User: The target is the RNA polymerase sigma-70 region 4 domain-containing protein from Weissella.

Target sequence: MAISKIFYEYFSGRYSINLKLCDITLNRLNISDATASVYNELKELINRQSETIETTLKVFPKDNQDIITKSYGKDKLTADALAKMYNTTPNHINKVRQKFTQSYKKNGGDVTSHHDILAKLH

Starting antibody Fv, numbered sequentially along each chain: VH: QVQLVQSGAEVKETGESLNISCKVSGNSFTGGSVSWVRQMPGNGLEWMGRIFLDDSETNYRPSFQGHVTISADKSTSTAYLQWRSLKASDTAMYYCARGFYYDASDYSDLLIIIIWGQGTMVTVSS VL: EIVMTQSPLTLPVTPGAPASISCRSSQSLLASDGDNDLDWYLQKPGQSPQLLIYLASNLYSGVPDRFSGSGSGTDFTLKISRVEAEDVGVYYCMQNGEYLDFGQGTRLEIK

This is the structural model for those sequences.
Amino acid sequence: MAISKIFYEYFSGRYSINLKLCDITLNRLNISDATASVYNELKELINRQSETIETTLKVFPKDNQDIITKSYGKDKLTADALAKMYNTTPNHINKVRQKFTQSYKKNGGDVTSHHDILAKLH
Amino acid sequence: QVQLVQSGAEVKETGESLNISCKVSGNSFTGGSVSWVRQMPGNGLEWMGRIFLDDSETNYRPSFQGHVTISADKSTSTAYLQWRSLKASDTAMYYCARGFYYDASDYSDLLIIIIWGQGTMVTVSS
Amino acid sequence: EIVMTQSPLTLPVTPGAPASISCRSSQSLLASDGDNDLDWYLQKPGQSPQLLIYLASNLYSGVPDRFSGSGSGTDFTLKISRVEAEDVGVYYCMQNGEYLDFGQGTRLEIK
Repeated sequence: MAISKIFYEYFSGRYSINLKLCDITLNRLNISDATASVYNELKELINRQSETIETTLKVFPKDNQDIITKSYGKDKLTADALAKMYNTTPNHINKVRQKFTQSYKKNGGDVTSHHDILAKLH
Repeated sequence: QVQLVQSGAEVKETGESLNISCKVSGNSFTGGSVSWVRQMPGNGLEWMGRIFLDDSETNYRPSFQGHVTISADKSTSTAYLQWRSLKASDTAMYYCARGFYYDASDYSDLLIIIIWGQGTMVTVSS
Repeated sequence: EIVMTQSPLTLPVTPGAPASISCRSSQSLLASDGDNDLDWYLQKPGQSPQLLIYLASNLYSGVPDRFSGSGSGTDFTLKISRVEAEDVGVYYCMQNGEYLDFGQGTRLEIK
């Protein structure tokens, strides 16, 4: 699974929506123990991924933090667009993204797919 | 949000063993490092050593090598600082501190210490 | 094992005045990637240390921009453009390498 999908979902705000959906499901009156276990595992995964993203981001220089946030945010700005904004090259933008991915992994970033957790319901 | 919660204050006698703990909340206990830092009364900060959480390798300041043991239990997200035999000079405040990798590409494997526990006061009387 | 020497050890400052703290290492902290492996911490009275500046000049998130760091090689400086009452505490430089070596600390006092 591409780690960039984790970043797209986090920085676009989709993880916040997914947590709310987990809470709604967990509050259903007749939820089985098996289903509740899967959704609690998913909540824990989202929280672990979110915390590692934030701690990794905070040690990056301020401009690089902005590059990462805009790369994966709602607008999904391309390397070409960001290079123009920061008066640099697309290669530099791509290197910033690569450094963030490698740092996330080294900081123990969980790469588990949300789909793989939900697949346990079948 | 990552938080480090240390075990409570200890009052001990010389020759006793001690194990103090540092529990990491937020389930980020699979990468980066935990360091232990000593502060003797009225004195500055002194780094004692660290454990790298990915491979459990330890790195000690030479003056502490063999005197203390740093370990981690991934199942409880807890790091430990242990003495087999306390000395009066071990009277100090002990901090655990969490380090995270910065710029993990190329030849840079720097860990930046960002998050600190509240400290554990250890008093050793003779 | 790098000796880190801070100056001054005690720094009385009137509120609103600038402050400057020097840190010197016994060996160059300039790494092959061009970064200087020197971090600055503040320990306020009764509190745990907190990160201010990493890699000589990078201001940590949430730290006021009146703080700045500079220097290279063996000579480093922390500056506070206008000292405030909340800045009271002990400032430590730290070499970030195989071992983590702290300076002896600089106590900043309001007077």

Model: All structures and binding effects here are model predictions, with nothing measured.

User: What does H:F100W+H:A104I+H:I114M do?

Model: These replacements lie in CDR-H3, whose original contacts are unknown because the starting Fv cannot be placed reliably on the target. Predicted binding is weaker. The new pose is uncertain too, so no contact explains the difference, and the start remains the reference.

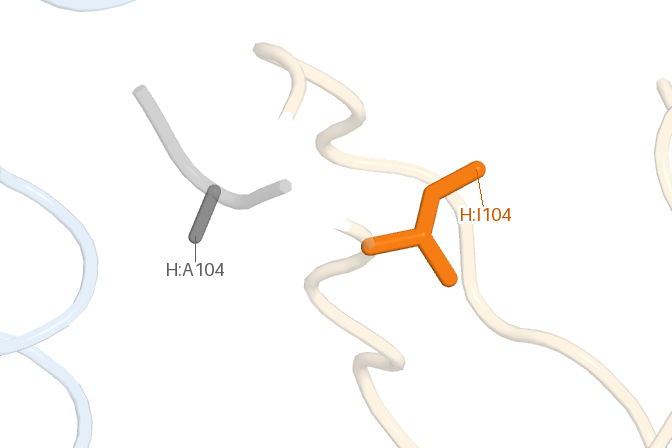
H:A104I, with the old binder overlaid on the new pose, the old side chain gray and the new orange; target residues, blue in close-ups, are too distant to appear. Here and below, any dashes link polar atoms that lie close in one sampled model; the description keeps to bonds found in a majority of the models.

User: What about H:F100G+H:D103E?

Model: One removes a CDR-H3 ring and the other lengthens an acid, neither with a known partner. This design is expected to be a weaker binder, although its placement is also too doubtful to say why.

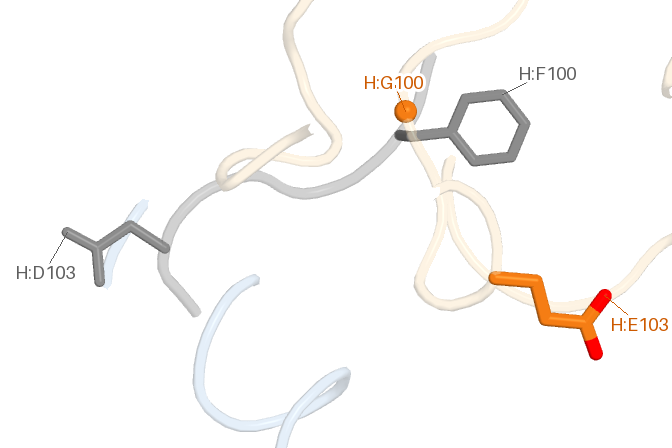
H:D103E and H:F100G, with the old binder overlaid on the new pose and no target residue within range.

User: And H:G31K+H:G32Q+H:Y102K?

Model: Long polar side chains replace two CDR-H1 glycines and a CDR-H3 tyrosine, all without established contacts. The design is predicted to bind more weakly. It finds no dependable pose, leaving the cause open.

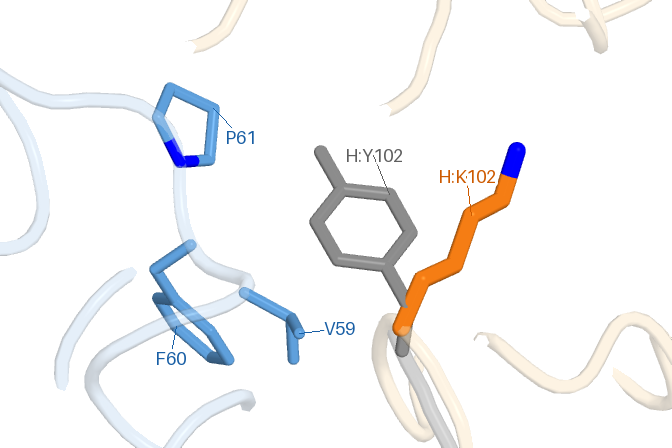
H:Y102K with target V59, F60 and P61.

User: How does H:N27Y+H:F100Y+L:Y60F fare?

Model: It alters CDR-H1, CDR-H3 and CDR-L2, again at positions whose partners are unknown. Predicted binding is far stronger, and this becomes the reference.

A defined pose emerges. H:Y27 rests against target N47, R48 and E51, with a backbone hydrogen bond to E51. H:Y100 lies on target T55, V59 and N107, while L:F60 grazes target K58. Tyrosine's ring and polar tip plausibly suit that mixed surface at H:100, but the three replacements share the credit.

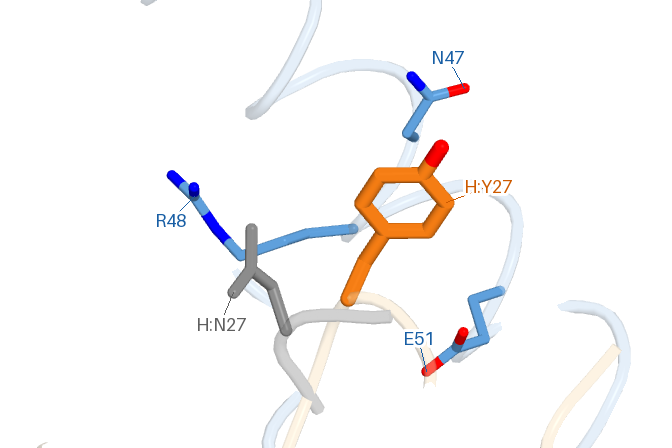
H:N27Y with target N47, R48 and E51.

User: What happens with H:Y100M+H:S105A?

Model: In CDR-H3, H:Y100 covers target T55, V59 and N107, and H:S105 only brushes target K99 and Q102. The pair is computed to be strongly unfavorable.

Methionine keeps T55 and N107 but misses V59, alanine just reaches Q102, and H:I114 leaves target K58. A flexible chain may support the loop less well than tyrosine, though the alanine could contribute.

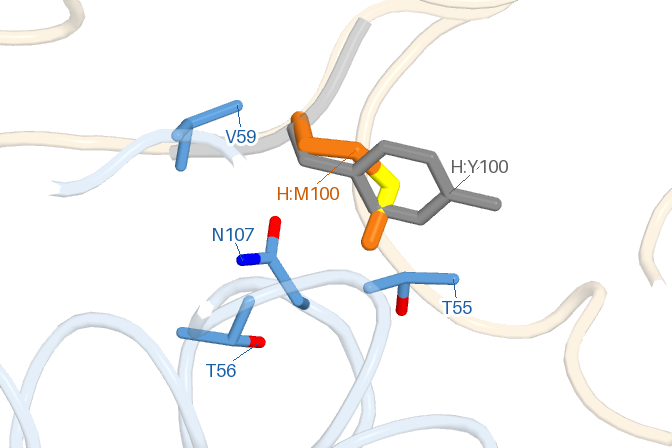
H:Y100M with target T55, T56, V59 and N107.

User: What about H:Y27N+H:D103V?

Model: H:Y27 sits against target N47, R48 and E51, and H:D103 in CDR-H3 forms a salt bridge with target K99. The design is predicted to bind more tightly and becomes the reference.

The restored asparagine retains N47, R48 and the backbone bond to E51, so the pose does not need a ring there. H:V103 gives up the salt bridge, nestles against target Q102 and S103, and hydrogen-bonds to S103 through its backbone. That close fit may outweigh an exposed charge pair, but neither replacement is tested alone.

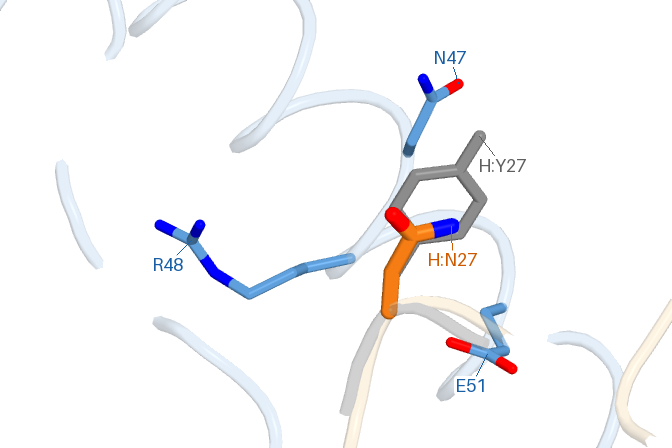
H:Y27N with target N47, R48 and E51.

User: And H:G26Y+H:Y101E?

Model: H:G26 in CDR-H1 skims target E51. H:Y101 in CDR-H3 leans on target K106 and N107, with a backbone hydrogen bond to N107. Predicted binding is much weaker.

The Fv no longer has a reliable pose. Glutamate probably cannot replace the ring's broad contact, even beside a lysine, and a tyrosine at H:26 may crowd the interface.

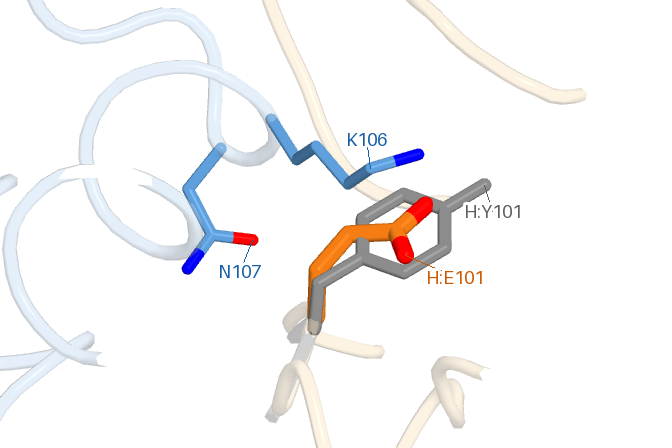
H:Y101E with target K106 and N107.

User: What does H:S28Q+H:S105E do?

Model: H:S28 in CDR-H1 makes a backbone hydrogen bond to target E51, while H:S105 has no lasting partner in this reference. The result is expected to be a weaker binder.

Glutamine bonds instead to target T52 and the N107 backbone. Glutamate pairs with target K95 and lies against K99, and H:V103 reaches target K106, but H:A104 loses its backbone bond to K99. The new polar contacts may not repay the backbone bonds they displace.

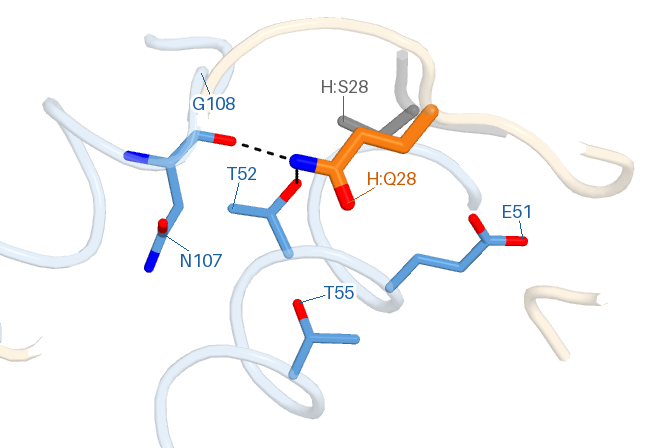
H:S28Q with target E51, T52, T55, N107 and G108.

User: How about H:S105Y+L:S61R?

Model: Neither serine, in CDR-H3 or CDR-L2, touches the target consistently. Enlarging both is computed to be unfavorable.

The tyrosine finds no partner, and the arginine only grazes target Q65. H:V103 gains target K106, while H:A104 again loses its bond to target K99, suggesting that bulk at H:105 disturbs the neighboring backbone.

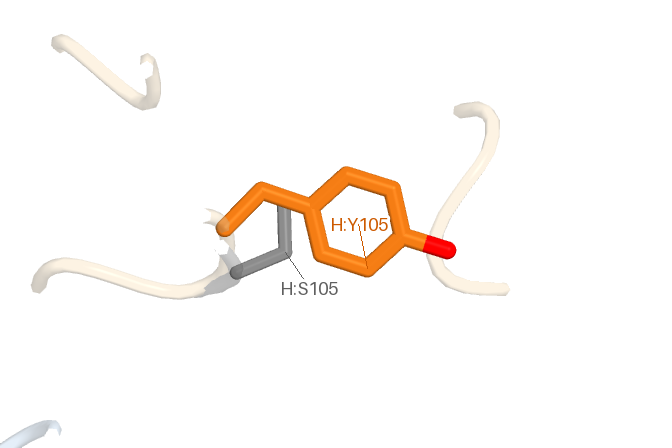
H:S105Y, with no target residue near enough to draw.

User: What about H:Y100L+H:I112V?

Model: In the reference, H:Y100 contacts target T55 and N107, and H:I112, also in CDR-H3, contacts target V59. This design is predicted to bind more weakly.

Both replacements keep those partners, but L:N58 slips off target P61. The smaller side chains may fill the interface less completely.

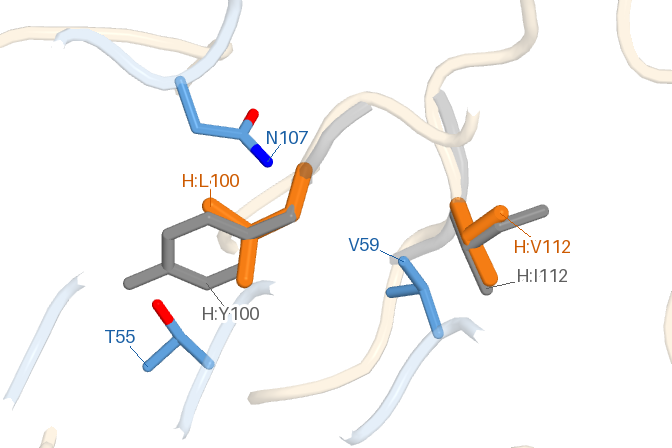
H:Y100L and H:I112V with target T55, V59 and N107.

User: And H:Y102G+L:F60Y?

Model: H:Y102 spreads over target V59, F60 and P61, and L:F60 rests on target K58. Predicted binding is weaker.

L:Y60 keeps K58, but glycine makes only glancing contact with target V59, F60 and S103. Elsewhere, H:G32 and H:S108 gain backbone bonds to target K106 and K99, and H:N27 shifts its packing from N47 to E51, while H:V2 and H:S28 lose E51. Uncovering the hydrophobic patch is the likeliest cost.

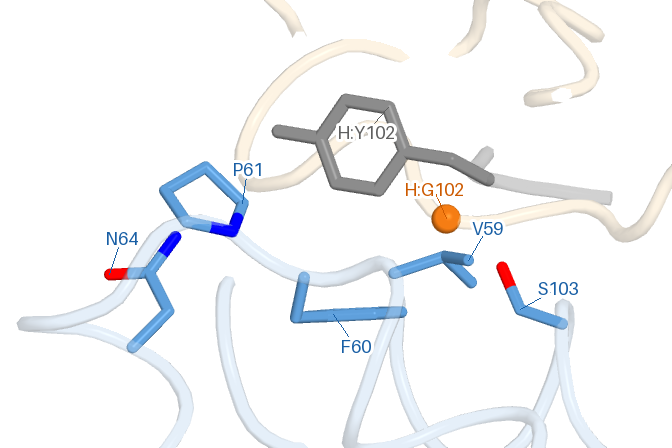
H:Y102G with target V59, F60, P61, N64 and S103.

User: What happens with H:A104D+L:N58V+L:S61Y?

Model: H:A104 bonds through its backbone to target K99. In CDR-L2, L:N58 lies against target P61, and L:S61 has no regular partner. The combination is computed to be unfavorable.

Aspartate keeps the backbone bond and adds a salt bridge to K99, valine holds P61, tyrosine reaches target K58, and H:V103 picks up target K106. These apparent gains leave the outcome unexplained.

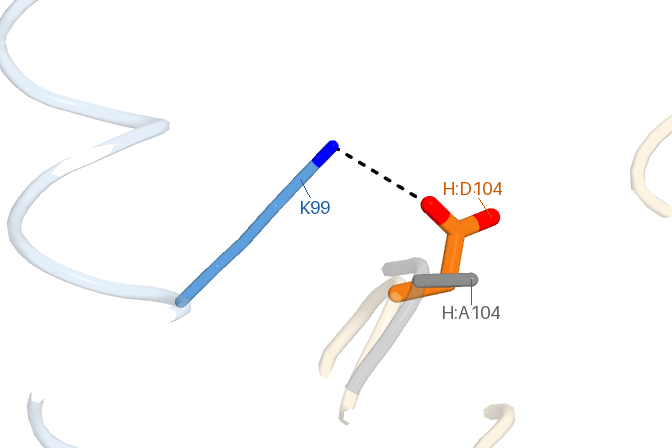
H:A104D with target K99.

User: How does H:G31H+H:D106L fare?

Model: H:G31 in CDR-H1 lightly touches target K106, N107 and G108, and H:D106 in CDR-H3 brushes target Q102. The design is expected to be a much weaker binder.

Histidine presses against N107 and G108, while leucine makes no stable contact. H:V103 gains K106, but H:D109 loses its packing there and H:T30 loses its hydrogen bond to the G108 backbone. A side chain at H:31 may push CDR-H1 away from this helix end, though removing the acid could also matter.

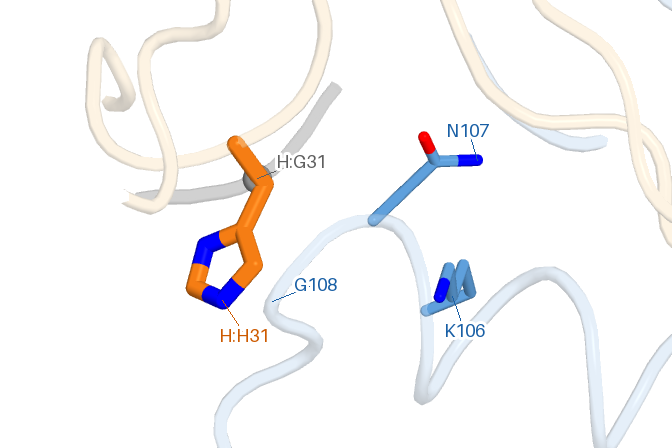
H:G31H with target K106, N107 and G108.

User: What about H:N27H+H:Y100Q?

Model: H:N27 contacts target N47 and R48 and bonds through its backbone to E51, while H:Y100 lies on target T55 and N107. Predicted binding is far weaker.

Histidine preserves the asparagine's contacts. Glutamine keeps both partners and adds a hydrogen bond to T55, yet H:I114 loses target K58, as it does with methionine at H:100. That recurrence suggests the tyrosine helps hold CDR-H3 in shape.

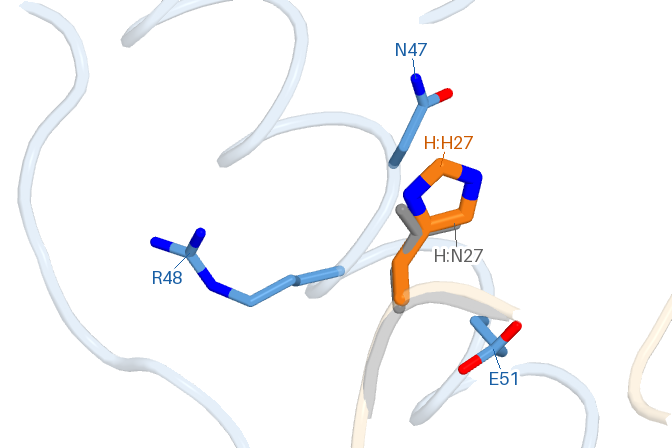
H:N27H with target N47, R48 and E51.

User: And H:G31R+H:G32N?

Model: Both CDR-H1 glycines skim target K106 and N107, and H:G31 also reaches G108. The design is predicted to bind much more weakly.

Its placement becomes uncertain. The glycines probably permit a close approach or a backbone turn that larger residues hinder, and arginine may also be repelled by K106.

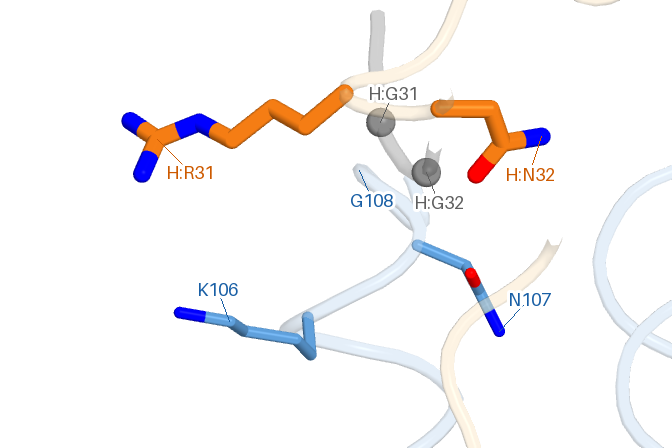
H:G31R and H:G32N with target K106, N107 and G108.

User: What does H:T30S+H:F52Y do?

Model: H:T30 in CDR-H1 hydrogen-bonds to the target G108 backbone, and H:F52 in CDR-H2 has no persistent target contact. This design is expected to be a stronger binder and becomes the reference.

Serine keeps the bond, and tyrosine still has no steady partner. H:V103 gains target K106, while L:Y54 loses a bond to the target V59 backbone. Dropping threonine's methyl may ease the fit, but the contacts do not clearly explain the gain.

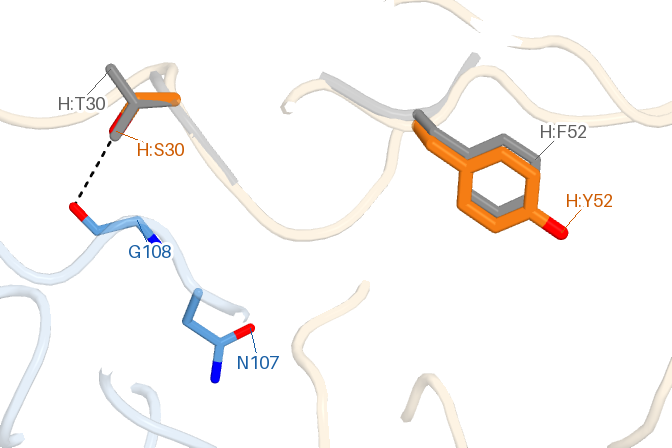
H:T30S and H:F52Y with target N107 and G108.

User: Which design is best overall?

Model: That latest reference, carrying H:T30S+H:F52Y+H:F100Y+H:D103V+L:Y60F. It has a confidently modelled interface and is predicted to bind far more tightly than the start.

Its sequence is: VH: QVQLVQSGAEVKETGESLNISCKVSGNSFSGGSVSWVRQMPGNGLEWMGRIYLDDSETNYRPSFQGHVTISADKSTSTAYLQWRSLKASDTAMYYCARGYYYVASDYSDLLIIIIWGQGTMVTVSS VL: EIVMTQSPLTLPVTPGAPASISCRSSQSLLASDGDNDLDWYLQKPGQSPQLLIYLASNLFSGVPDRFSGSGSGTDFTLKISRVEAEDVGVYYCMQNGEYLDFGQGTRLEIK

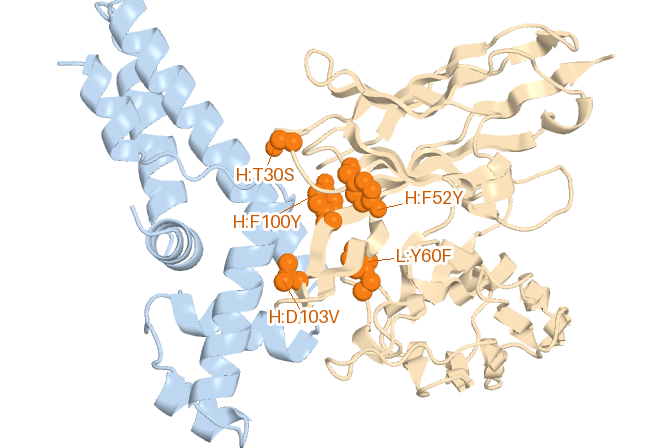
The final complex, with the target pale blue, the binder pale orange and side chains that differ from the start as orange spheres.

User: What does this target want from a binder?

Model: The predictions favor a CDR-H3 led by three tyrosines: H:Y100 on target T55, V59 and N107, H:Y101 on K106 and N107, and H:Y102 on V59, F60 and P61. Beside them, compact H:V103 and H:A104 make backbone bonds to target S103 and K99, H:D109 pairs with K106, and nonpolar H:I112 and H:I114 cover V59 and K58.

In CDR-H1 they favor small residues: H:N27 and H:S28 bonding to target E51, the H:S30 hydroxyl reaching the G108 backbone, and glycines at H:26, H:31 and H:32. On the light chain, L:Y54 bonds to target Q65 and the K58 and F60 backbones, L:L55 and L:N58 flank P61, and L:F60 rests on K58.

The predictions argue against replacing the CDR-H3 tyrosines, filling the glycine positions, enlarging H:S105 or L:S61, and adding acids merely to pair with target lysines. Because every design combines replacements, these preferences for individual positions remain inferences.